# Side-chain swaps in a minibinder against a CHRD domain-containing protein

Target, a CHRD domain-containing protein: MIALRKMNLAVVLWALASGVAFGDTVALKADLEPSSEVPPRVSHGHGMLNATFDTSTKSLQWTVTYEGLSGPATAAHFHGPAPVGQNAKVQVPIDKNALASPIKGSAALTEQQVTDLMAGQWYFNVHTAQNPMGEIRGQVLPAN

Starting minibinder: QEFDEAVDNIDSDEDLREAYETALEMRDYMYRWFDSDADDDFYKAVMRYIRRVKRKYRRRFLQ

Computed backbone of the complex, before any changes:
Amino acid sequence: MIALRKMNLAVVLWALASGVAFGDTVALKADLEPSSEVPPRVSHGHGMLNATFDTSTKSLQWTVTYEGLSGPATAAHFHGPAPVGQNAKVQVPIDKNALASPIKGSAALTEQQVTDLMAGQWYFNVHTAQNPMGEIRGQVLPAN
Amino acid sequence: QEFDEAVDNIDSDEDLREAYETALEMRDYMYRWFDSDADDDFYKAVMRYIRRVKRKYRRRFLQ
């Protein structure tokens, strides 16, 4: 019985031709600091974003930790496109039920969002009631 | 929610005047950087806070 050696040639060619790739993951990080907000904030808050981007699914997955905020987080977002020192529109809001540290989540990105993210043009921030326009912020950059 | 309780806790006239001026700055920030038609609970909560601060200000100072 040699049924295990029968792989359909069309299935193999389909996989190769369709671009069903074994995805590369890109590691990303952001250091979240009050001085990185625009305008800069004075706070004891700080945090770190660690994320992975899967190029085959266009999926971003993140874990954010933070400490020392002036109060409970009221919101958090990815924003872009903007370099350090400029504000930008919201791209991915964080679920209101996922704001406690560690913040975990995932989102499928559009092609434009992938372009901007990979160009280092996205930032992440966390809002509080005392700092409703943002308390801590960091640019999302390659982790290496 | 933190925003809802924040309005109720504004007590002094000076705190209310400051909250009103801050609310106008927050409104301009939200219009610039957030889409007004988003289903973002944060956007909705901030806009409700702003409306409530403005209403409290009018009742106290502009009767």

All structures and binding effects are computational predictions, not experimental measurements.

## Variant 1

The binder swaps p.Met26Leu/p.Tyr29Leu/p.Asp35Glu sharply reduce predicted binding relative to the parent, the best design so far. Originally, Met26 rests on target Pro132, Tyr29 hydrogen-bonds to the backbone of target Met133, and Asp35 forms a salt bridge with target Lys89. The variant cannot be placed reliably, leaving the cause unresolved.

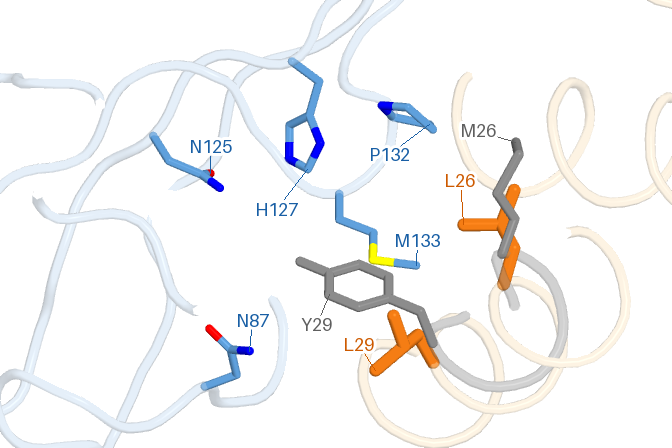
Swaps p.Met26Leu/p.Tyr29Leu near target His127, Pro132 and Met133, with old side chains gray, new ones orange and target residues blue. Throughout, dashed lines are the polar contacts of just the one model drawn; the discussion ignores those that don't recur across predictions.

## Variant 2

With p.Glu25Lys/p.Tyr29Ala/p.Asp35Pro, computed binding goes down steeply, and no dependable complex emerges. The swaps reverse a charge beside target Met133, remove the ring lying against it, and eliminate the acid paired with target Lys89. Any of these could contribute.

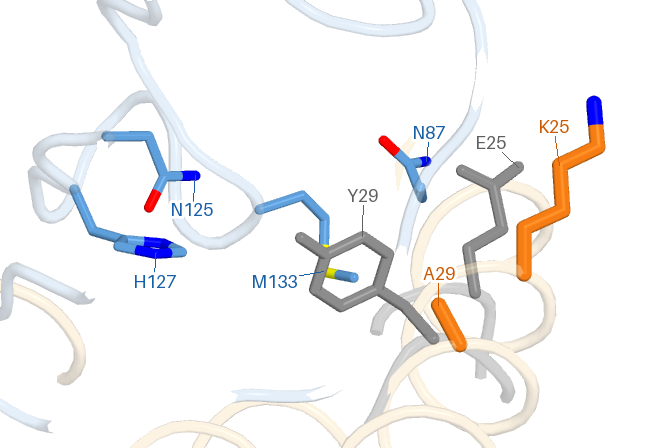
Swaps p.Glu25Lys/p.Tyr29Ala near target His127 and Met133.

## Variant 3

The predicted effect of p.Glu2Thr/p.Arg32Trp/p.Phe42Ile is negative. The parent's Glu2 and Arg32 only graze the target, whereas Phe42 in helix 3 covers target Ala75, His77 and His127. Losing that ring may matter, but the new arrangement is uncertain.

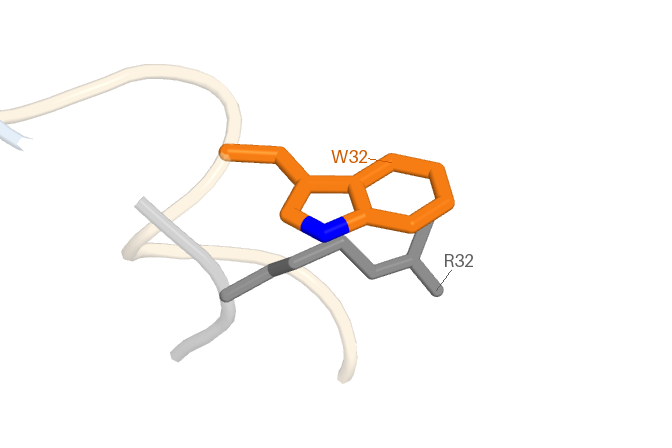
Swap p.Arg32Trp, superimposed on the parent's pose.

## Variant 4

Predicted binding is improved by p.Ala6Leu. In binder helix 1, alanine makes no lasting contact, while leucine reaches target Ala129 and Gln130. The longer nonpolar side chain probably buries surface that a methyl group leaves open. This variant becomes the parent.

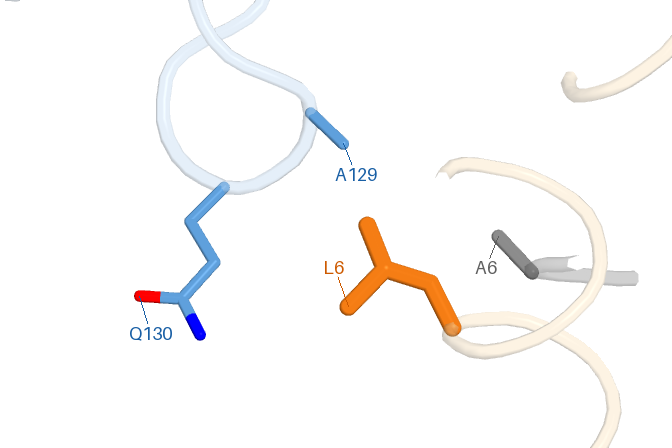
Swap p.Ala6Leu beside target Ala129 and Gln130.

## Variant 5

By the model, p.Tyr29Trp makes the design much less likely to bind. Tyrosine, in helix 2, lies against target Met133 and hydrogen-bonds to its backbone; tryptophan yields no credible complex. Aromatic character alone seems insufficient, perhaps because the indole is too bulky or lacks the hydroxyl.

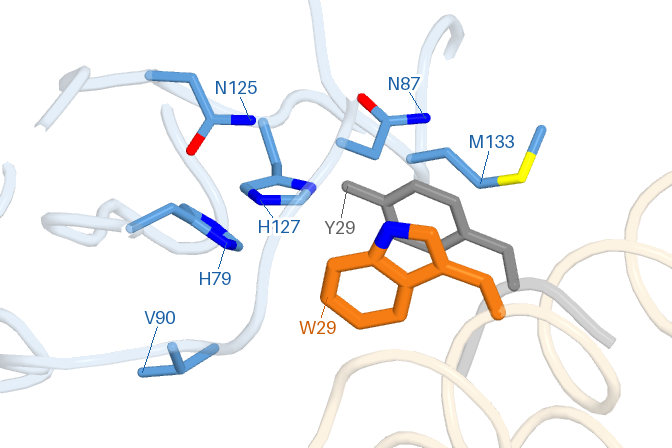
Swap p.Tyr29Trp among target Asn125, His127 and Met133.

## Variant 6

For p.Glu25Asp/p.Phe34Arg/p.Asp39Phe, the predicted effect is strongly negative. In the parent's loop, Phe34 meets target His77, His79 and Val90, and Asp39 hydrogen-bonds to target His77. The new contacts are uncertain, but burying a charge or losing that hydrogen bond could be costly.

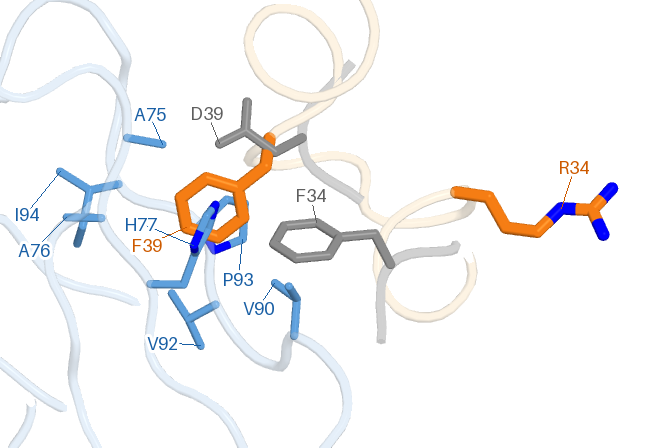
Swaps p.Phe34Arg/p.Asp39Phe overlaid on the parent's pose, near target His77, Val90 and Pro93.

## Variant 7

Computed binding goes up with p.Trp33Tyr/p.Phe34Val/p.Ala45Glu, and all three are carried forward. Tyr33 keeps tryptophan's contacts with target Asn87, Ala88 and Lys89, plus the backbone-to-backbone hydrogen bond with target Val90. Val34 retains target Val90 but gives up His77 and His79, while Glu45 newly brushes target Thr74.

Elsewhere, binder Arg32 gains a backbone hydrogen bond to target Lys89, and binder Leu6 loses target Ala129. Smaller side chains may let the loop settle better, though no swap can be credited alone.

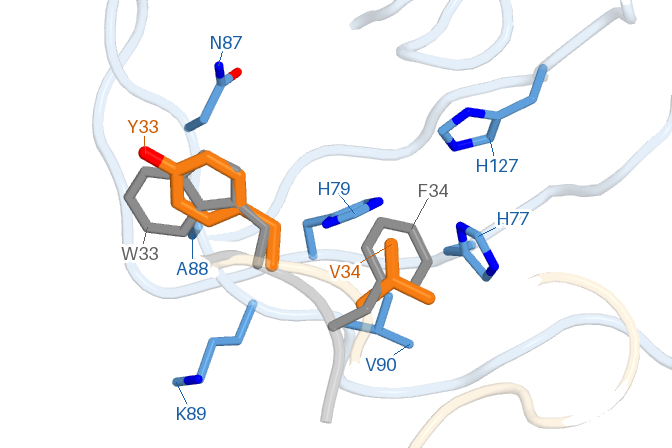
Swaps p.Trp33Tyr/p.Phe34Val near target His77, Asn87, Lys89 and Val90.

## Variant 8

Predicted binding is greatly reduced by p.Glu25Asp/p.Ala38Leu/p.Asp41Asn. The swaps shorten the acid near target Met133, add bulk at target Val90, and remove the charge that pairs with target Lys96. Without a trustworthy structure, their roles remain unclear.

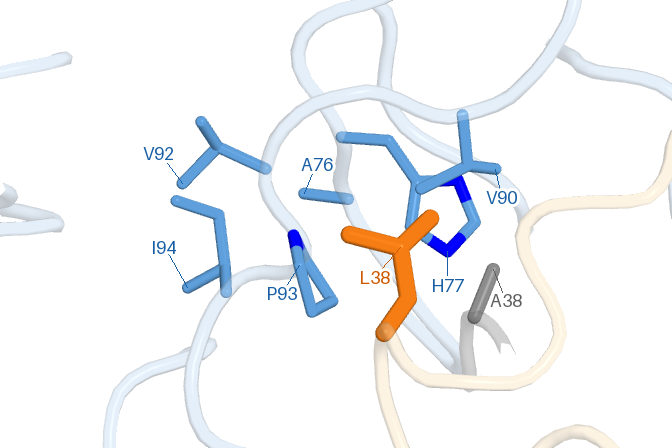
Swap p.Ala38Leu overlaid on the parent's pose, near target Val90 and Pro93.

## Variant 9

The combination p.Glu2Tyr/p.Tyr33His/p.Asp39Thr has a large negative predicted effect and leaves the binder's placement uncertain. Histidine may cover target Asn87, Ala88 and Lys89 less well than tyrosine, and threonine may miss aspartate's hydrogen bond to target His77. Binder Glu2's contact with target Pro72 is also at stake.

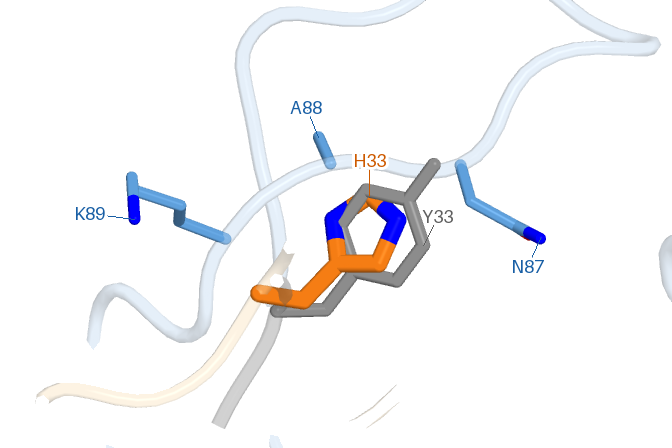
Swap p.Tyr33His on the parent's pose, beside target Asn87, Ala88 and Lys89.

## Variant 10

With p.Phe3Val/p.Asp39Asn/p.Phe42Leu, the design is far less likely to bind, by the model. It loses one ring facing target Thr74, Ala129 and Pro132, another facing target Ala75, His77 and His127, and the charge beside His77. Thinner packing is a plausible cause, although no reliable complex confirms it.

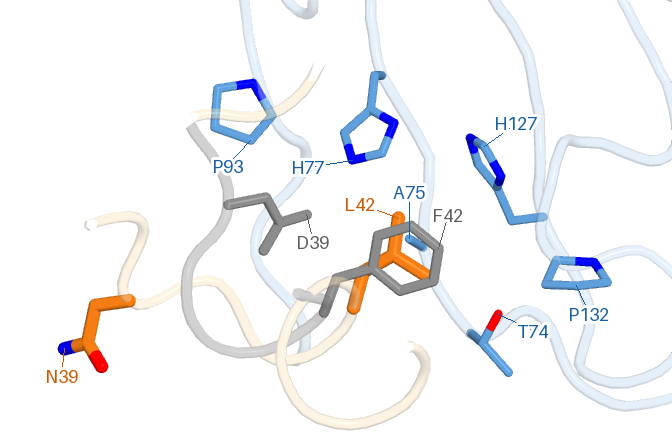
Swaps p.Asp39Asn/p.Phe42Leu on the parent's pose, near target Ala75, His77 and His127.

## Variant 11

Predicted binding is essentially unchanged by p.Gln1Met, so the parent stays. Glutamine has no persistent partner, while methionine skims the target around Pro72 and Gln130. Binder Glu2 meanwhile loses target Pro72, possibly offsetting any gain.

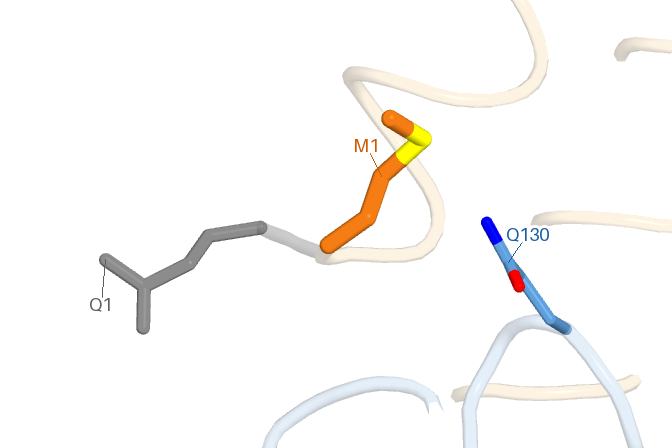
Swap p.Gln1Met near target Gln130, with the parent overlaid on the new pose.

## Variant 12

Computed binding goes down sharply with p.Glu2Ala/p.Glu25Gln/p.Tyr29Phe, and the complex is poorly defined. Phenylalanine preserves the ring that meets target His127 and Met133 but lacks a hydroxyl to offer the Met133 backbone. That loss may matter, as may the removal of two binder acids.

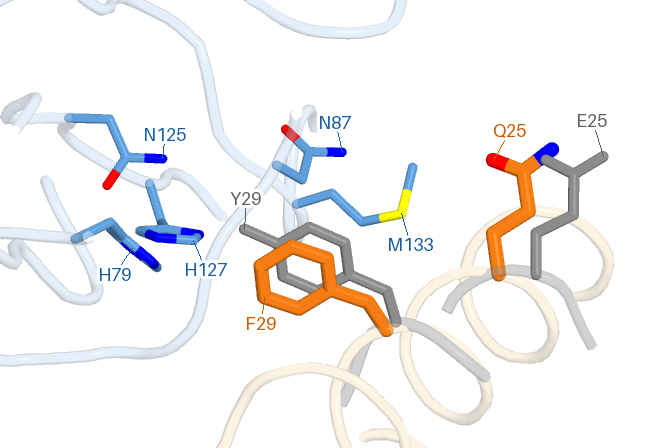
Swaps p.Glu25Gln/p.Tyr29Phe near target His127 and Met133.

## Variant 13

The swaps p.Asn9Asp/p.Val34Phe/p.Lys44Arg reduce predicted binding. Phe34 regains target His77 and His79, and binder Leu6 regains target Ala129, while binder positions 9 and 44 still lack stable contacts. These added contacts do not explain the decline.

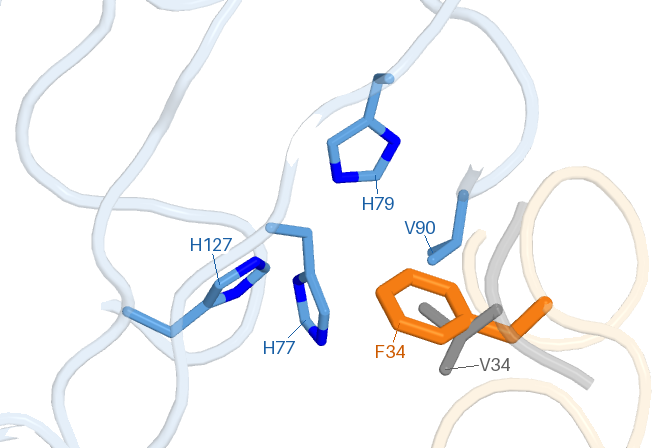
Swap p.Val34Phe among target His77, His79 and Val90.

## Variant 14

For p.Met26Ala/p.Ala38Glu/p.Ile50Val, the predicted effect is positive, and this variant becomes the parent. Ala26 keeps target Pro132 but releases Met133, Glu38 rests on target Val90 as alanine does, and binder position 50 stays off the interface. The contacts offer no clear reason for the gain.

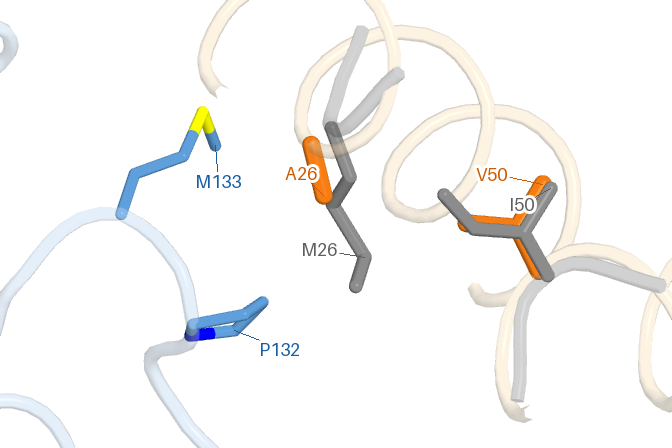
Swaps p.Met26Ala/p.Ile50Val, shown with target Pro132 and Met133.

## Variant 15

On its own, p.Glu25Phe greatly reduces predicted binding. The parent's glutamate lies against target Met133, whereas phenylalanine gives no convincing complex. Although its neighbor is nonpolar, this position may need glutamate's combination of charge, reach and flexibility.

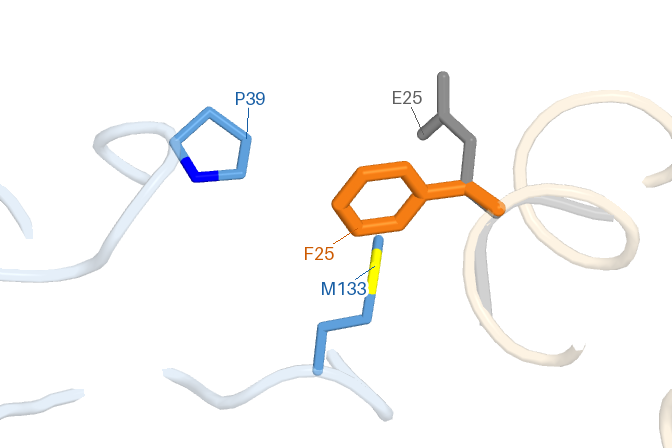
Swap p.Glu25Phe on the parent's pose, near target Pro39 and Met133.

## Variant 16

The predicted effect of p.Phe3Tyr/p.Glu38Ile/p.Phe42Asn is roughly neutral, and the parent is retained. Tyr3 preserves the ring contacts with target Thr74, Ala129 and Pro132. Ile38 adds target Pro93 to Val90, while Asn42 keeps only target Ala75, losing Thr74, His77 and His127. Gains and losses may cancel.

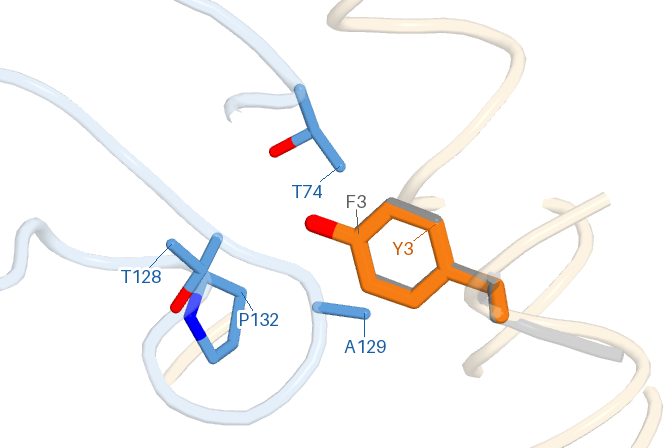
Swap p.Phe3Tyr beside target Thr74, Ala129 and Pro132.

## Variant 17

In the current parent, p.Gln1Met again leaves predicted binding about unchanged and is not kept. Unlike glutamine, methionine lightly touches target Pro72 and Ala129, but binder Glu2 loses Pro72, suggesting an even trade.

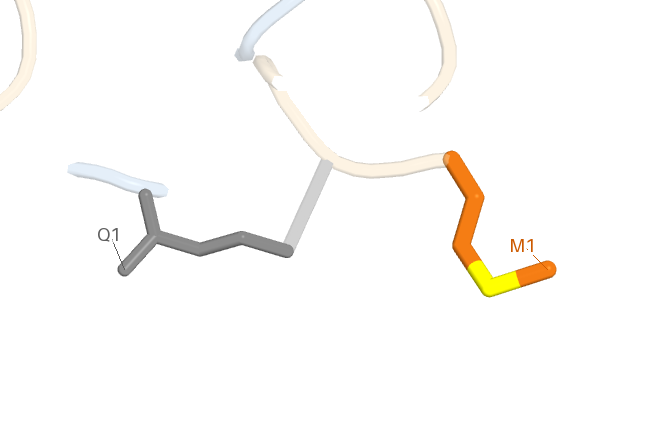
Swap p.Gln1Met, with the parent superimposed on the new pose.

## Variant 18

A design carrying p.Glu2Lys/p.Glu25Gln/p.Tyr33Leu is much less likely to bind, by the model, and cannot be positioned with confidence. The acids at target Pro72 and Met133 disappear, along with the ring over target Asn87 and Ala88. Branched leucine may fit there poorly, but its effect is not isolated.

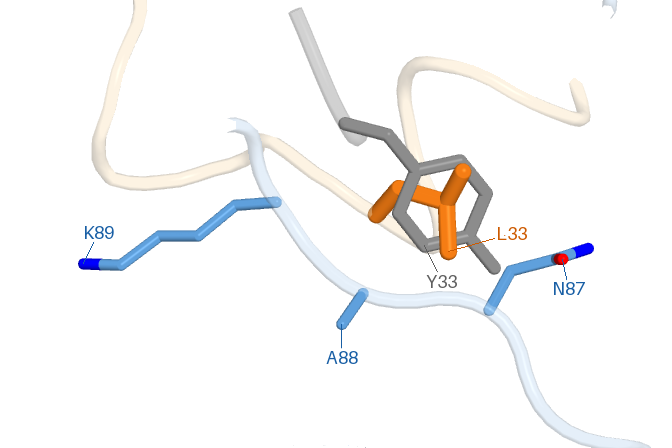
Swap p.Tyr33Leu beside target Asn87, Ala88 and Lys89.

## Variant 19

With p.Glu2Tyr/p.Phe3Glu/p.Tyr29Arg, computed binding goes far down. A ring replaces the acid at target Pro72, and charges replace the rings covering target Pro132, His127 and Met133. Burying those charges is probably unfavorable, though the new geometry is unresolved.

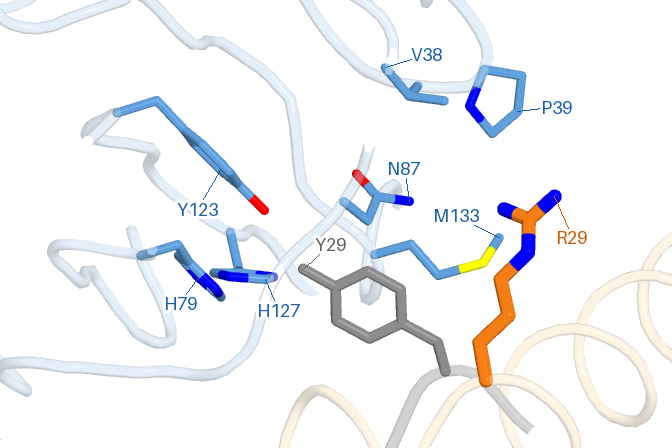
Swap p.Tyr29Arg on the parent's pose, near target Tyr123, His127 and Met133.

## The best design and what the predictions favor

Variant 14 is the best overall, with predicted binding much improved over the start. It carries p.Ala6Leu/p.Met26Ala/p.Trp33Tyr/p.Phe34Val/p.Ala38Glu/p.Ala45Glu/p.Ile50Val.

Final sequence: QEFDELVDNIDSDEDLREAYETALEARDYMYRYVDSDEDDDFYKEVMRYVRRVKRKYRRRFLQ

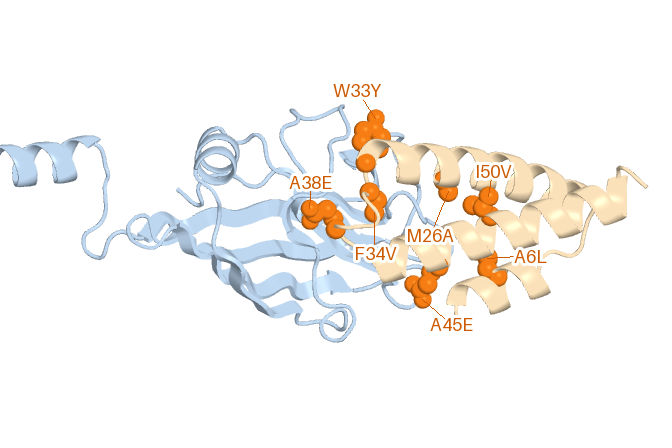
The final complex, with the target pale blue, the binder pale orange and side chains that differ from the start as orange spheres.

In binder helix 1, the predictions favor an aromatic ring at position 3, against target Thr74, Ala129 and Pro132, and leucine at 6, reaching target Ala129 and Gln130. Leu6 is the only gain traced to a single swap. In helix 2, they favor Glu25 and Tyr29 around target Met133, and a large aromatic at 33 over target Asn87 and Ala88, its backbone bonded to target Val90.

The best design also places compact Val34 on target Val90, Asp39 in a hydrogen bond with target His77, Asp41 against target Lys96, and Phe42 over target Ala75, His77 and His127. Support for these comes only from combined swaps, and asparagine at 42 is tolerated in one combination.

The predictions argue most against replacing binder Glu25 or Tyr29: every such variant fares far worse, including single swaps to bulkier rings. More tentatively, they disfavor replacing binder Asp39 or putting charges at binder positions 3 and 34.